Side-chain swaps in a minibinder against a bacterial DUF5615 protein

The target is a DUF5615 domain-containing protein from bacteria.

Target sequence: MMRLFLDECLSPRVANELMAEEGYYVVHPRNQGGLGEADHTVLARCIENNLIVVTENARDFRALAARADIHPGMIILPCLGRVQAKALIGAAIAHLGTLGDPSDVMVNKVLEAEADGTLTLYDLPEE

Starting binder sequence: SKAYVKEAQSMLFDIFDPKNTKKQRKKKTQDLVAVMREKSAQGIGLSDEEIEALIAQVKKKYPGASEQLVDFLRKHLKIHAERANQ

This is the structural model for those sequences.
């Protein structure tokens, strides 16, 4: 079962639709509270609750991923709007499913989507 | 299985070795998660008693072990033990 935290820059409608359509466990600050929390606090909560972070804020979350001892994974999206964000989340999870169980594959990984649909799975810090 | 317990113990001690860099520890952690997945796919899991014993051994051998990392690994071992029974 996918367990996702959607960053506050993503629409809460994406969270609601993923829960309703896919049966994923999805947390969004507008639904559960915690709007405006610092990114390091968000990540600590996601580590504790085994939630994959989904965000459009690549720079801040890449830095956090590099510093963390462990994290359940991060999906970084381009800023393309609600419909594309939902589509890219679906595509990302489908791609991870070709590699294994997505929640196992994503441990300590970053999956970055580009506007052209390219998906890159990588470690931080890089080699 | 007893072989899996020994493999998991060895990999856990390797992860928590204080000589690891952060990058090495993360890589070794990813390797253990991959082993958990392979074992659960074969229907092989650790019992709750075996998991708690492994965690206790890590804490005893490495008292400075990160509680966050220990708790994360404990949870994943239990998740994969459940999957092995399904």
């Amino acid at each position: 079962m996918m367990r996702l935290f959607l960053d506050e820059c993503l629409s809460p409608r994406v969270a609601n639709e993923l829960m309703a359509e896919e049966g994923y466990y999805v947390v969004h600050p507008r639904n559960q509270g915690g709007l405006g929390e610092a990114d390091h606090t968000v990540l600590a909560r996601c580590i504790e609750n085994n939630l994959i972070v989904v965000t459009e804020n690549a720079r801040d979350f890449r830095a956090l991923a590099a510093r963390a001892d462990i994290h359940p994974g991060m999906i970084i999206l381009p800023c393309l709007g609600r419909v594309q964000a939902k589509a890219l989340i679906g595509a990302a999870i489908a791609h991870l499913g070709t590699l294994g169980d997505p929640s196992d594959v994503m441990v300590n990984k970053v999956l970055e989507a580009e506007a052209d649909g390219t998906l890159t799975l990588y470690d931080l810090p890089e080699e | 299985s007893k072989a899996y317990v020994k493999e998991a113990q060895s990999m856990l001690f390797d992860i928590f070795d204080p000589k690891n860099t952060k990058k090495q520890r993360k890589k070794k952690t990813q390797d253990l998660v991959a082993v958990m997945r392979e074992k659960s796919a074969q229907g092989i899991g650790l019992s709750d008693e075996e998991i708690e014993a492994l965690i206790a051994q890590v804490k005893k051998k490495y008292p400075g072990a990160s509680e966050q990392l220990v708790d994360f690994l404990r949870k994943h071992l239990k998740i994969h033990a459940e999957r092995a029974n399904q």

Every structure and every effect on binding here is a computed prediction, not a measurement.

1. The K23H+R83K candidate's predicted affinity probably stays level with that of the starting design, which is kept. In binder helix 2, His23 hydrogen-bonds to target Glu126, as Lys23 does. In helix 4, Lys83 retains arginine's salt bridge to target Asp101 but loses its links to Ser103 and Asp104, suggesting that a positive charge may be enough here.

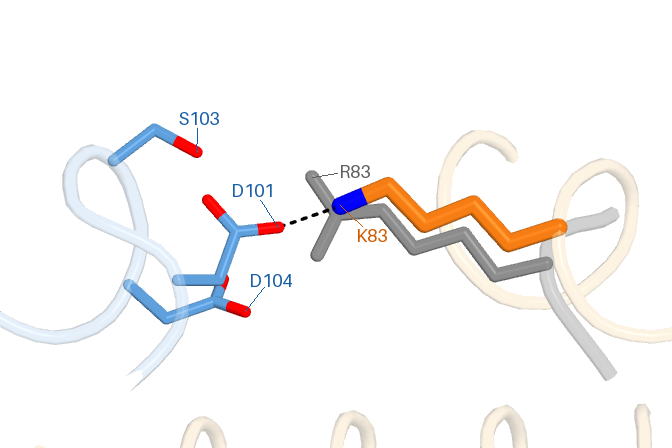
R83K beside target Asp101, Ser103 and Asp104, with the old side chain gray, the new one orange and target residues blue. In every panel, a dashed line is a polar contact in that particular model; the text goes by what most predictions agree on, which may be fewer bonds.

2. Note on T29V+H76Q: predicted binding stays put, and neither swap is adopted. Val29 in helix 2 rests on target Ile70, like the similarly shaped threonine. In helix 4, Gln76 hydrogen-bonds to target Asn50, which histidine only grazes, while hydrogen bonds to target Asp123 and Glu126 disappear elsewhere.

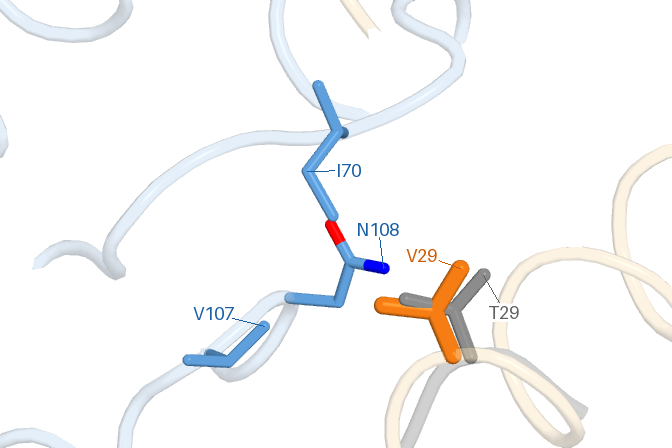
T29V with target Ile70, Val107 and Asn108.

3. As for Q68Y+I79V, the binder is predicted to end up binding far worse than the start. In the original helix 4, Gln68 lies against target Ile47 and Ile79 brushes target Asn50. Tyrosine may be too bulky, but the candidate cannot be placed reliably on the target, so the cause stays open.

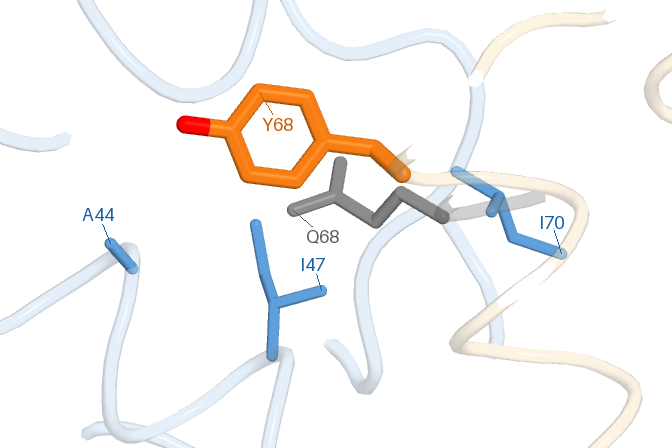
Q68Y with target Ala44, Ile47 and Ile70.

4. The T29I+F72N candidate's computed affinity probably sinks below that of the start. Its binding position is uncertain, leaving only the old contacts as clues. Binder Thr29 touches target Ile70, and Phe72 in helix 4 covers target Ile70, His71, Pro72 and Val107. A small, polar asparagine plausibly suits that largely nonpolar patch poorly.

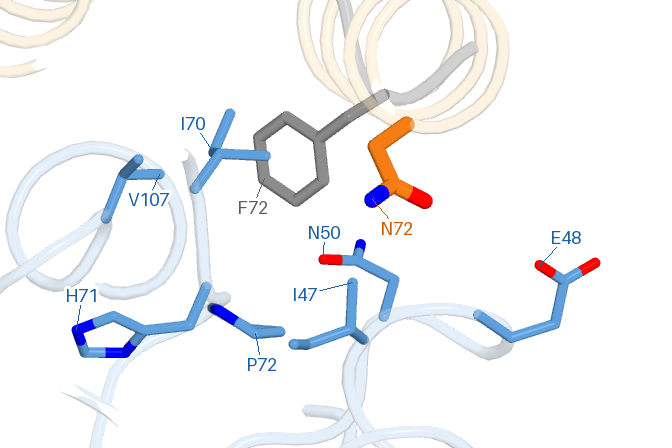
F72N with target residues including Ile70, His71, Pro72 and Val107.

5. Note on R83I: predicted binding goes down sharply, so the starting design stands. Binder Arg83 forms salt bridges with target Asp101 and Asp104 and a hydrogen bond with Ser103. No dependable complex emerges with isoleucine, whose uncharged side chain can supply none of these, so the lost polar pairing is the likely cause.

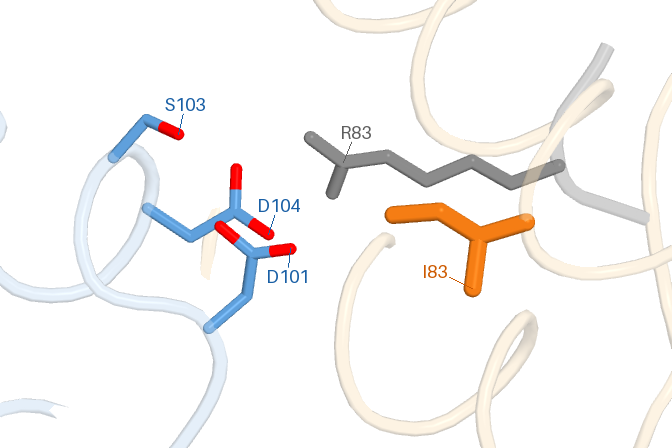
R83I with target Asp101, Ser103 and Asp104.

6. With K22R+K75R, the binder is expected to bind better, and it becomes the best design so far. Arg22 in helix 2 preserves lysine's contacts with target Arg67 and its salt bridge to Asp69. In helix 4, Lys75 hydrogen-bonds to the target's Glu48 backbone, whereas Arg75 bonds to the Ile47 backbone and leans on Glu48. Arginine's broader charged tip may fit better, though neither swap is tested alone.

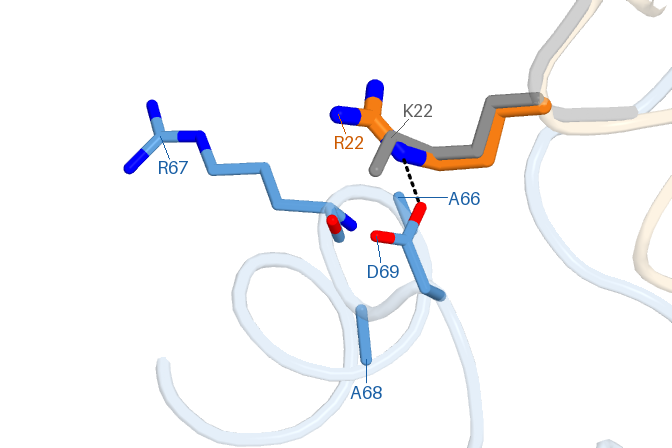
K22R with target Ala66, Arg67, Ala68 and Asp69.

7. The D31N candidate's modelled affinity probably rises above that of the best design so far, and the swap is carried forward. Neither side chain at this helix 2 position holds a lasting contact with the target, so contacts do not explain the gain. Shedding a negative charge might help against an acidic surface.

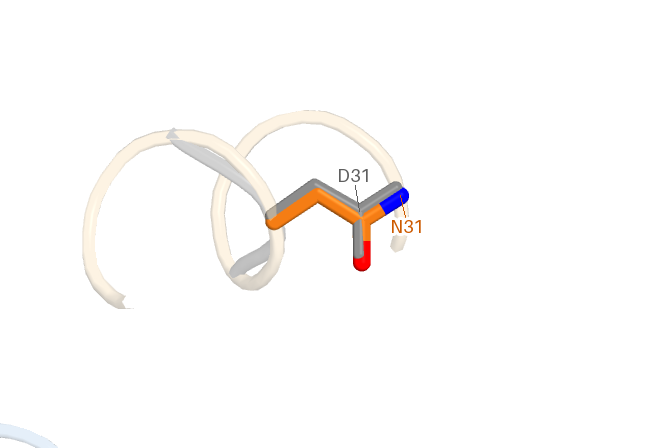
D31N, with no target residue near enough to be drawn.

8. Note on Q68S+F72Q: predicted binding drops steeply, and the pair is discarded. Binder Ser68 loses glutamine's contact with target Ile47. Gln72 touches target Ile47 and Ile70 but gives up the ring's contacts with Pro72 and Val107. The binder also shifts, losing hydrogen bonds to target Arg67 and Asn108, which hints that this helix 4 packing helps position helix 2.

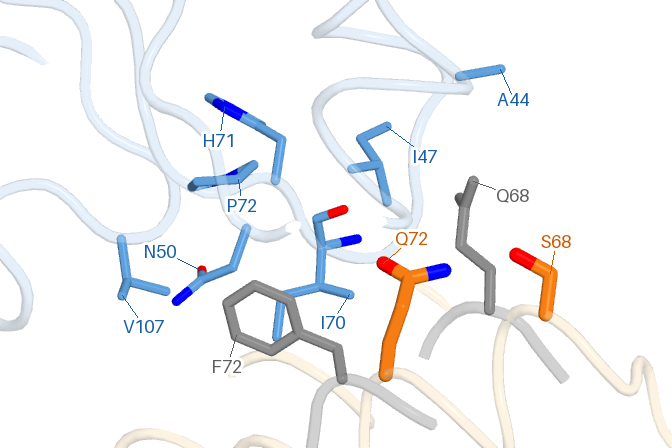
Q68S+F72Q with target residues including Ile47, Ile70, Pro72 and Val107.

9. As for R37S+H76F, the binder ends up with far better predicted binding, and both swaps join the best design so far. In helix 2, Arg37 only skims the target, while the short Ser37 sits against target Asp104 and hydrogen-bonds to it. Phe76 replaces histidine's glancing contacts with packing against target Val107. Binder Gln30, Gln68 and Phe72 also gain contacts, suggesting a closer overall fit for which the swaps share credit.

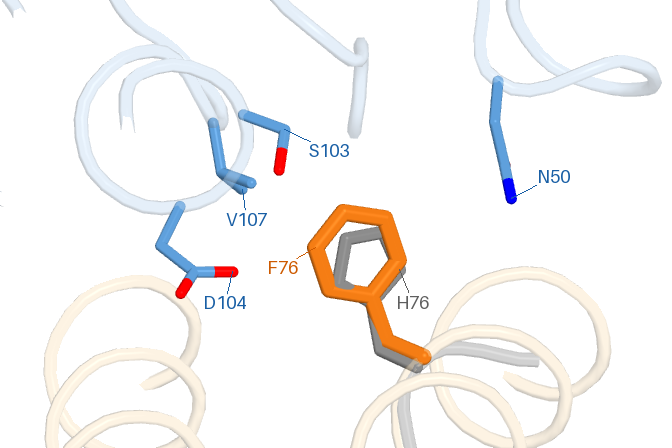
H76F with target Asn50, Ser103, Asp104 and Val107.

10. The Q30I+S37A candidate's predicted affinity probably falls below that of the best design so far. In helix 2, Ile30 still touches target Asn108 but loses glutamine's hydrogen bonds to Asp123 and the Val107 and Asn108 backbones. Binder Ala37 lacks the hydroxyl that bonds to target Asp104. Added packing elsewhere apparently cannot make up for these losses.

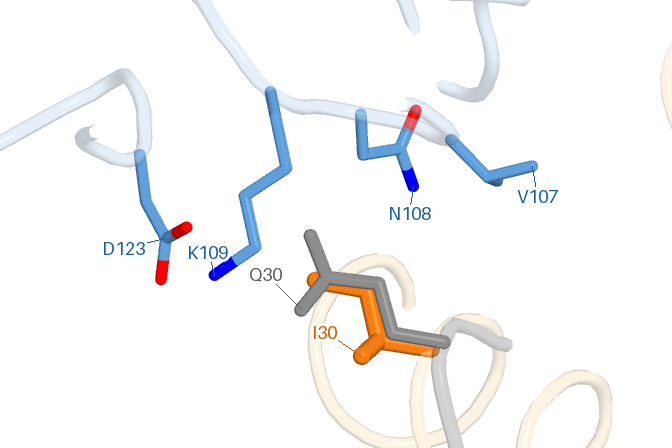
Q30I with target Val107, Asn108, Lys109 and Asp123.

11. Note on K23R: computed binding holds steady, so the binder keeps Lys23. Both side chains are long and positive, and both lie against target Glu127, so arginine seems to add nothing.

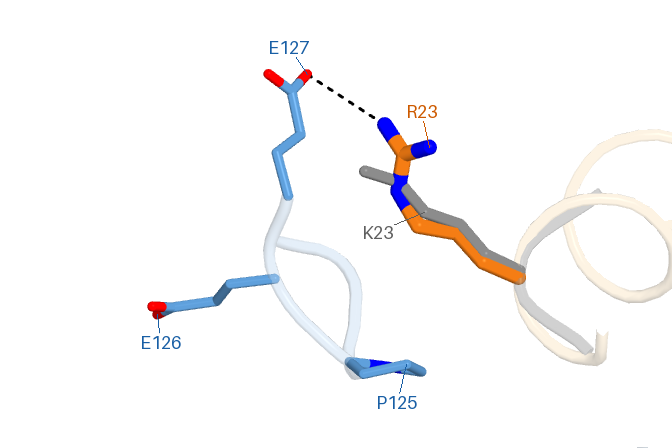
K23R with target Pro125, Glu126 and Glu127.

12. As for S66Y+R75E, the binder is predicted to bind much worse than the best design so far. Tyr66, in a binder loop, rests on target Asp69, which serine hardly reaches. Glu75, however, loses arginine's contacts with target Ile47, Glu48 and Asn50. Repulsion from Glu48 is a plausible cause, although the tyrosine may contribute.

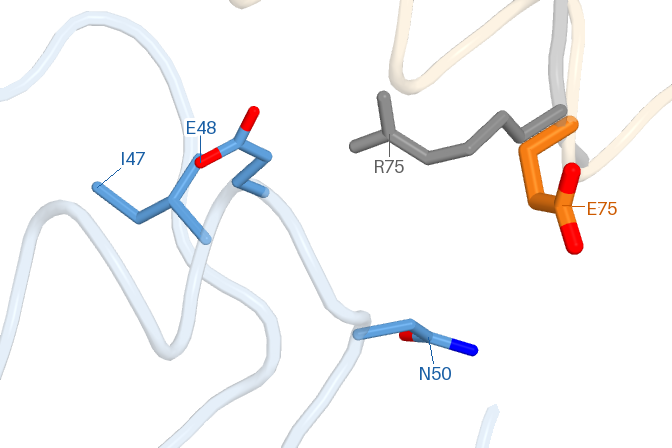
R75E with target Ile47, Glu48 and Asn50.

13. The V33I+R83Y candidate's modelled affinity probably sinks far below that of the best design so far. Ile33 in helix 2 keeps valine's packing against target Asp104 and Val107. Tyr83 forfeits the salt bridges to target Asp101 and Asp104, and binder Lys26 and Gln30 lose hydrogen bonds too. Given the R83I result, the missing charge is the stronger suspect.

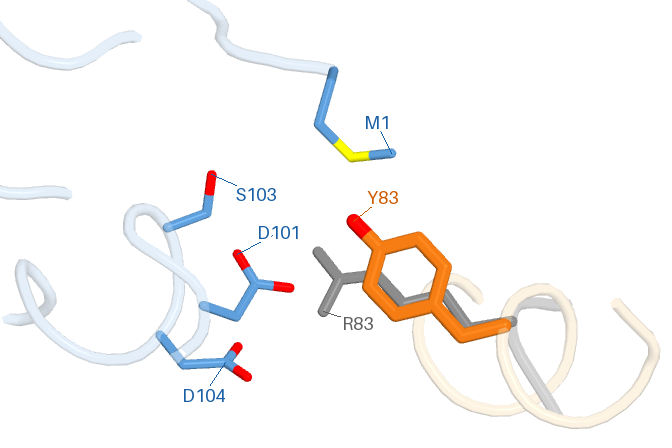
R83Y with target Met1, Asp101, Ser103 and Asp104.

14. Note on Q30V+R83I: expected binding goes down a long way, and neither swap is kept. Binder Val30 merely brushes target Val107 and Asn108, where glutamine makes hydrogen bonds, and Ile83 loses arginine's hold on the target's aspartates. R83I is already damaging alone in the starting design, so valine's share is unclear.

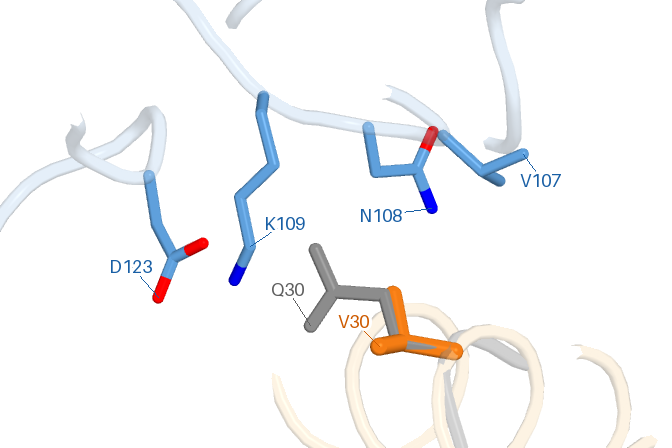
Q30V with target Val107, Asn108, Lys109 and Asp123.

15. With Q30F+Q68F, the binder ends up far weaker in prediction than the best design so far. Phenylalanine cannot reproduce binder Gln30's hydrogen bonds, and it may crowd the spot where Gln68 meets target Ile47 and Ile70. Both ideas are tentative, since the candidate has no trustworthy modelled complex.

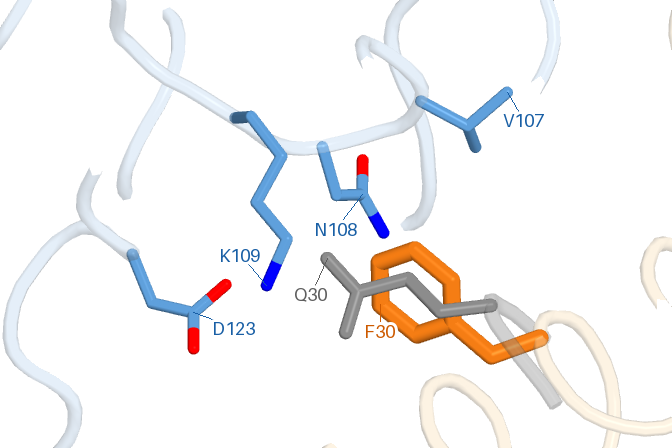
Q30F with target Val107, Asn108, Lys109 and Asp123.

16. The V33P+S37A candidate's computed affinity probably lies far below that of the best design so far. Binder Val33 sits against target Asp104 and Val107, and Ser37 bonds to that aspartate; the new contacts cannot be assigned reliably. Proline lacks a backbone amide hydrogen and may distort helix 2, while alanine removes the serine hydroxyl.

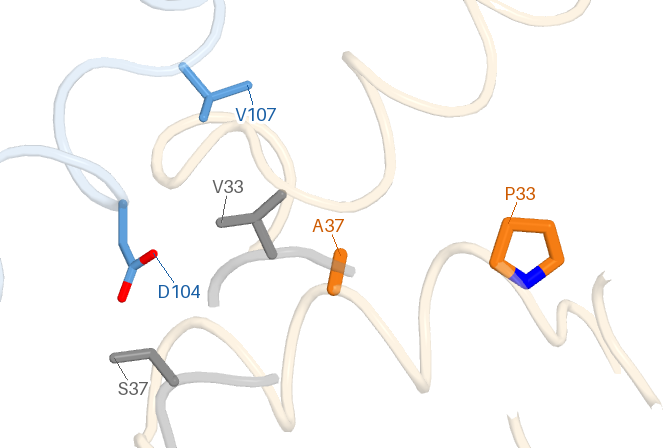
V33P+S37A laid onto the earlier design's pose, with target Asp104 and Val107.

17. Note on K23R+S37E: predicted binding goes down, and the pair is dropped. Binder Arg23 still rests on target Glu127 and is neutral alone, which points to Glu37. The glutamate hydrogen-bonds to the target's Asp101 backbone, but it replaces serine's bond to Asp104 with a nearby negative charge that likely repels.

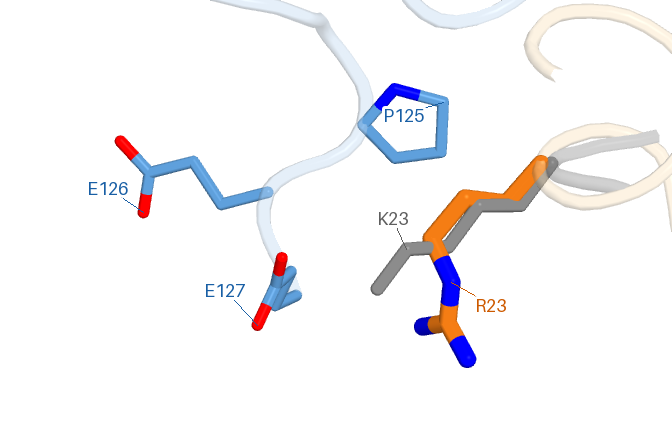
K23R beside target Pro125, Glu126 and Glu127.

18. As for L69V+F76Y, the binder is expected to bind about as well as before, and the best design so far is unchanged. Val69 in helix 4 keeps leucine's contact with target Ile70 and adds target Asp69. Tyr76 stays against target Val107 and hydrogen-bonds to the Ser103 backbone. Either aromatic ring seems acceptable, and the added contacts bring no clear gain.

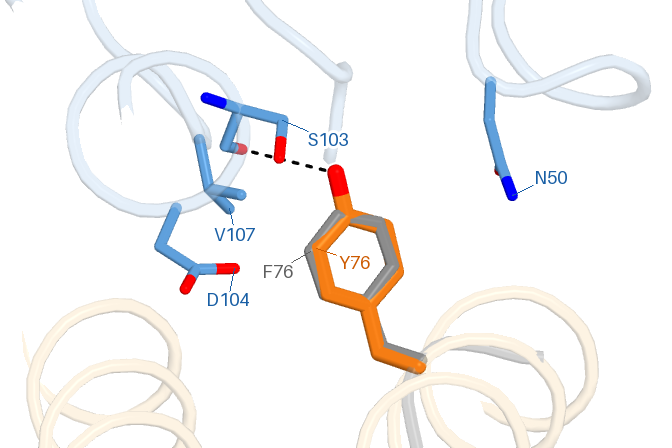
F76Y with target Asn50, Ser103, Asp104 and Val107.

19. The K26G+R75K candidate's predicted affinity probably drops below that of the best design so far. Lys26 in helix 2 hydrogen-bonds to the target backbone at Ala65, Ala68 and Leu124, whereas glycine only grazes target Asn108 and may loosen the helix. Lys75 trades arginine's contacts for a bond to the target's Glu48 backbone. Either swap could contribute.

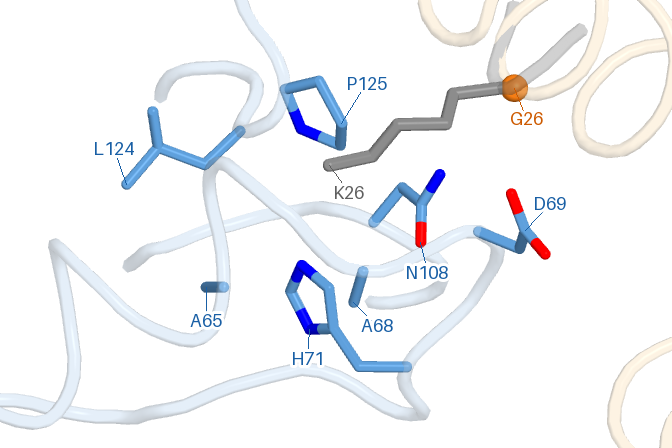
K26G with target residues including Ala65, Ala68, Asn108 and Leu124.

The best design overall is candidate 9, which carries K22R+D31N+R37S+K75R+H76F and is predicted to bind far better than the start.

Final binder sequence: SKAYVKEAQSMLFDIFDPKNTRKQRKKKTQNLVAVMSEKSAQGIGLSDEEIEALIAQVKKKYPGASEQLVDFLRRFLKIHAERANQ

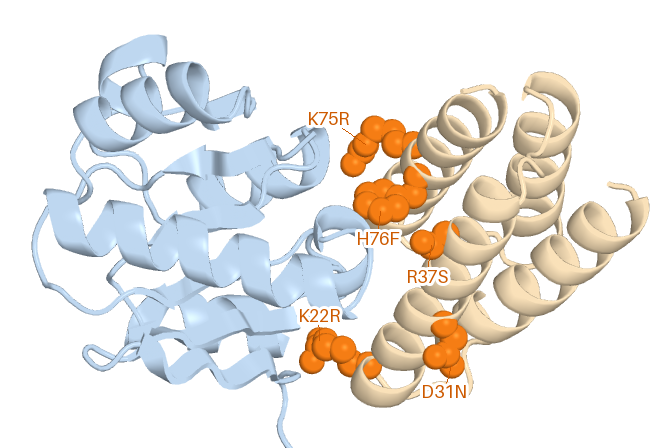
The final complex, with the target pale blue, the binder pale orange and side chains that differ from the start as orange spheres.

The predictions favor a binder whose helices 2 and 4 bring positive charge to the target's acidic residues. Binder Arg22 and Arg25 pair with target Asp69, Arg75 lies by target Glu48, and Arg83 bridges to target Asp101 and Asp104, with lysine apparently tolerated at 83. They also favor nonpolar cover for target Ile70 and Val107, supplied by binder Val33, Leu69, Phe72 and an aromatic ring at 76. Hydrogen bonds from binder Lys26, Gln30 and a small Ser37 complete the interface, and asparagine is preferred over aspartate at 31 despite making no steady contact.

The changes to avoid in the binder, mostly inferred from paired swaps, are an uncharged residue at 83, acids at 37 or 75, nonpolar residues at 30, polar amides at 72, bulky rings at 68, glycine at 26 and proline at 33.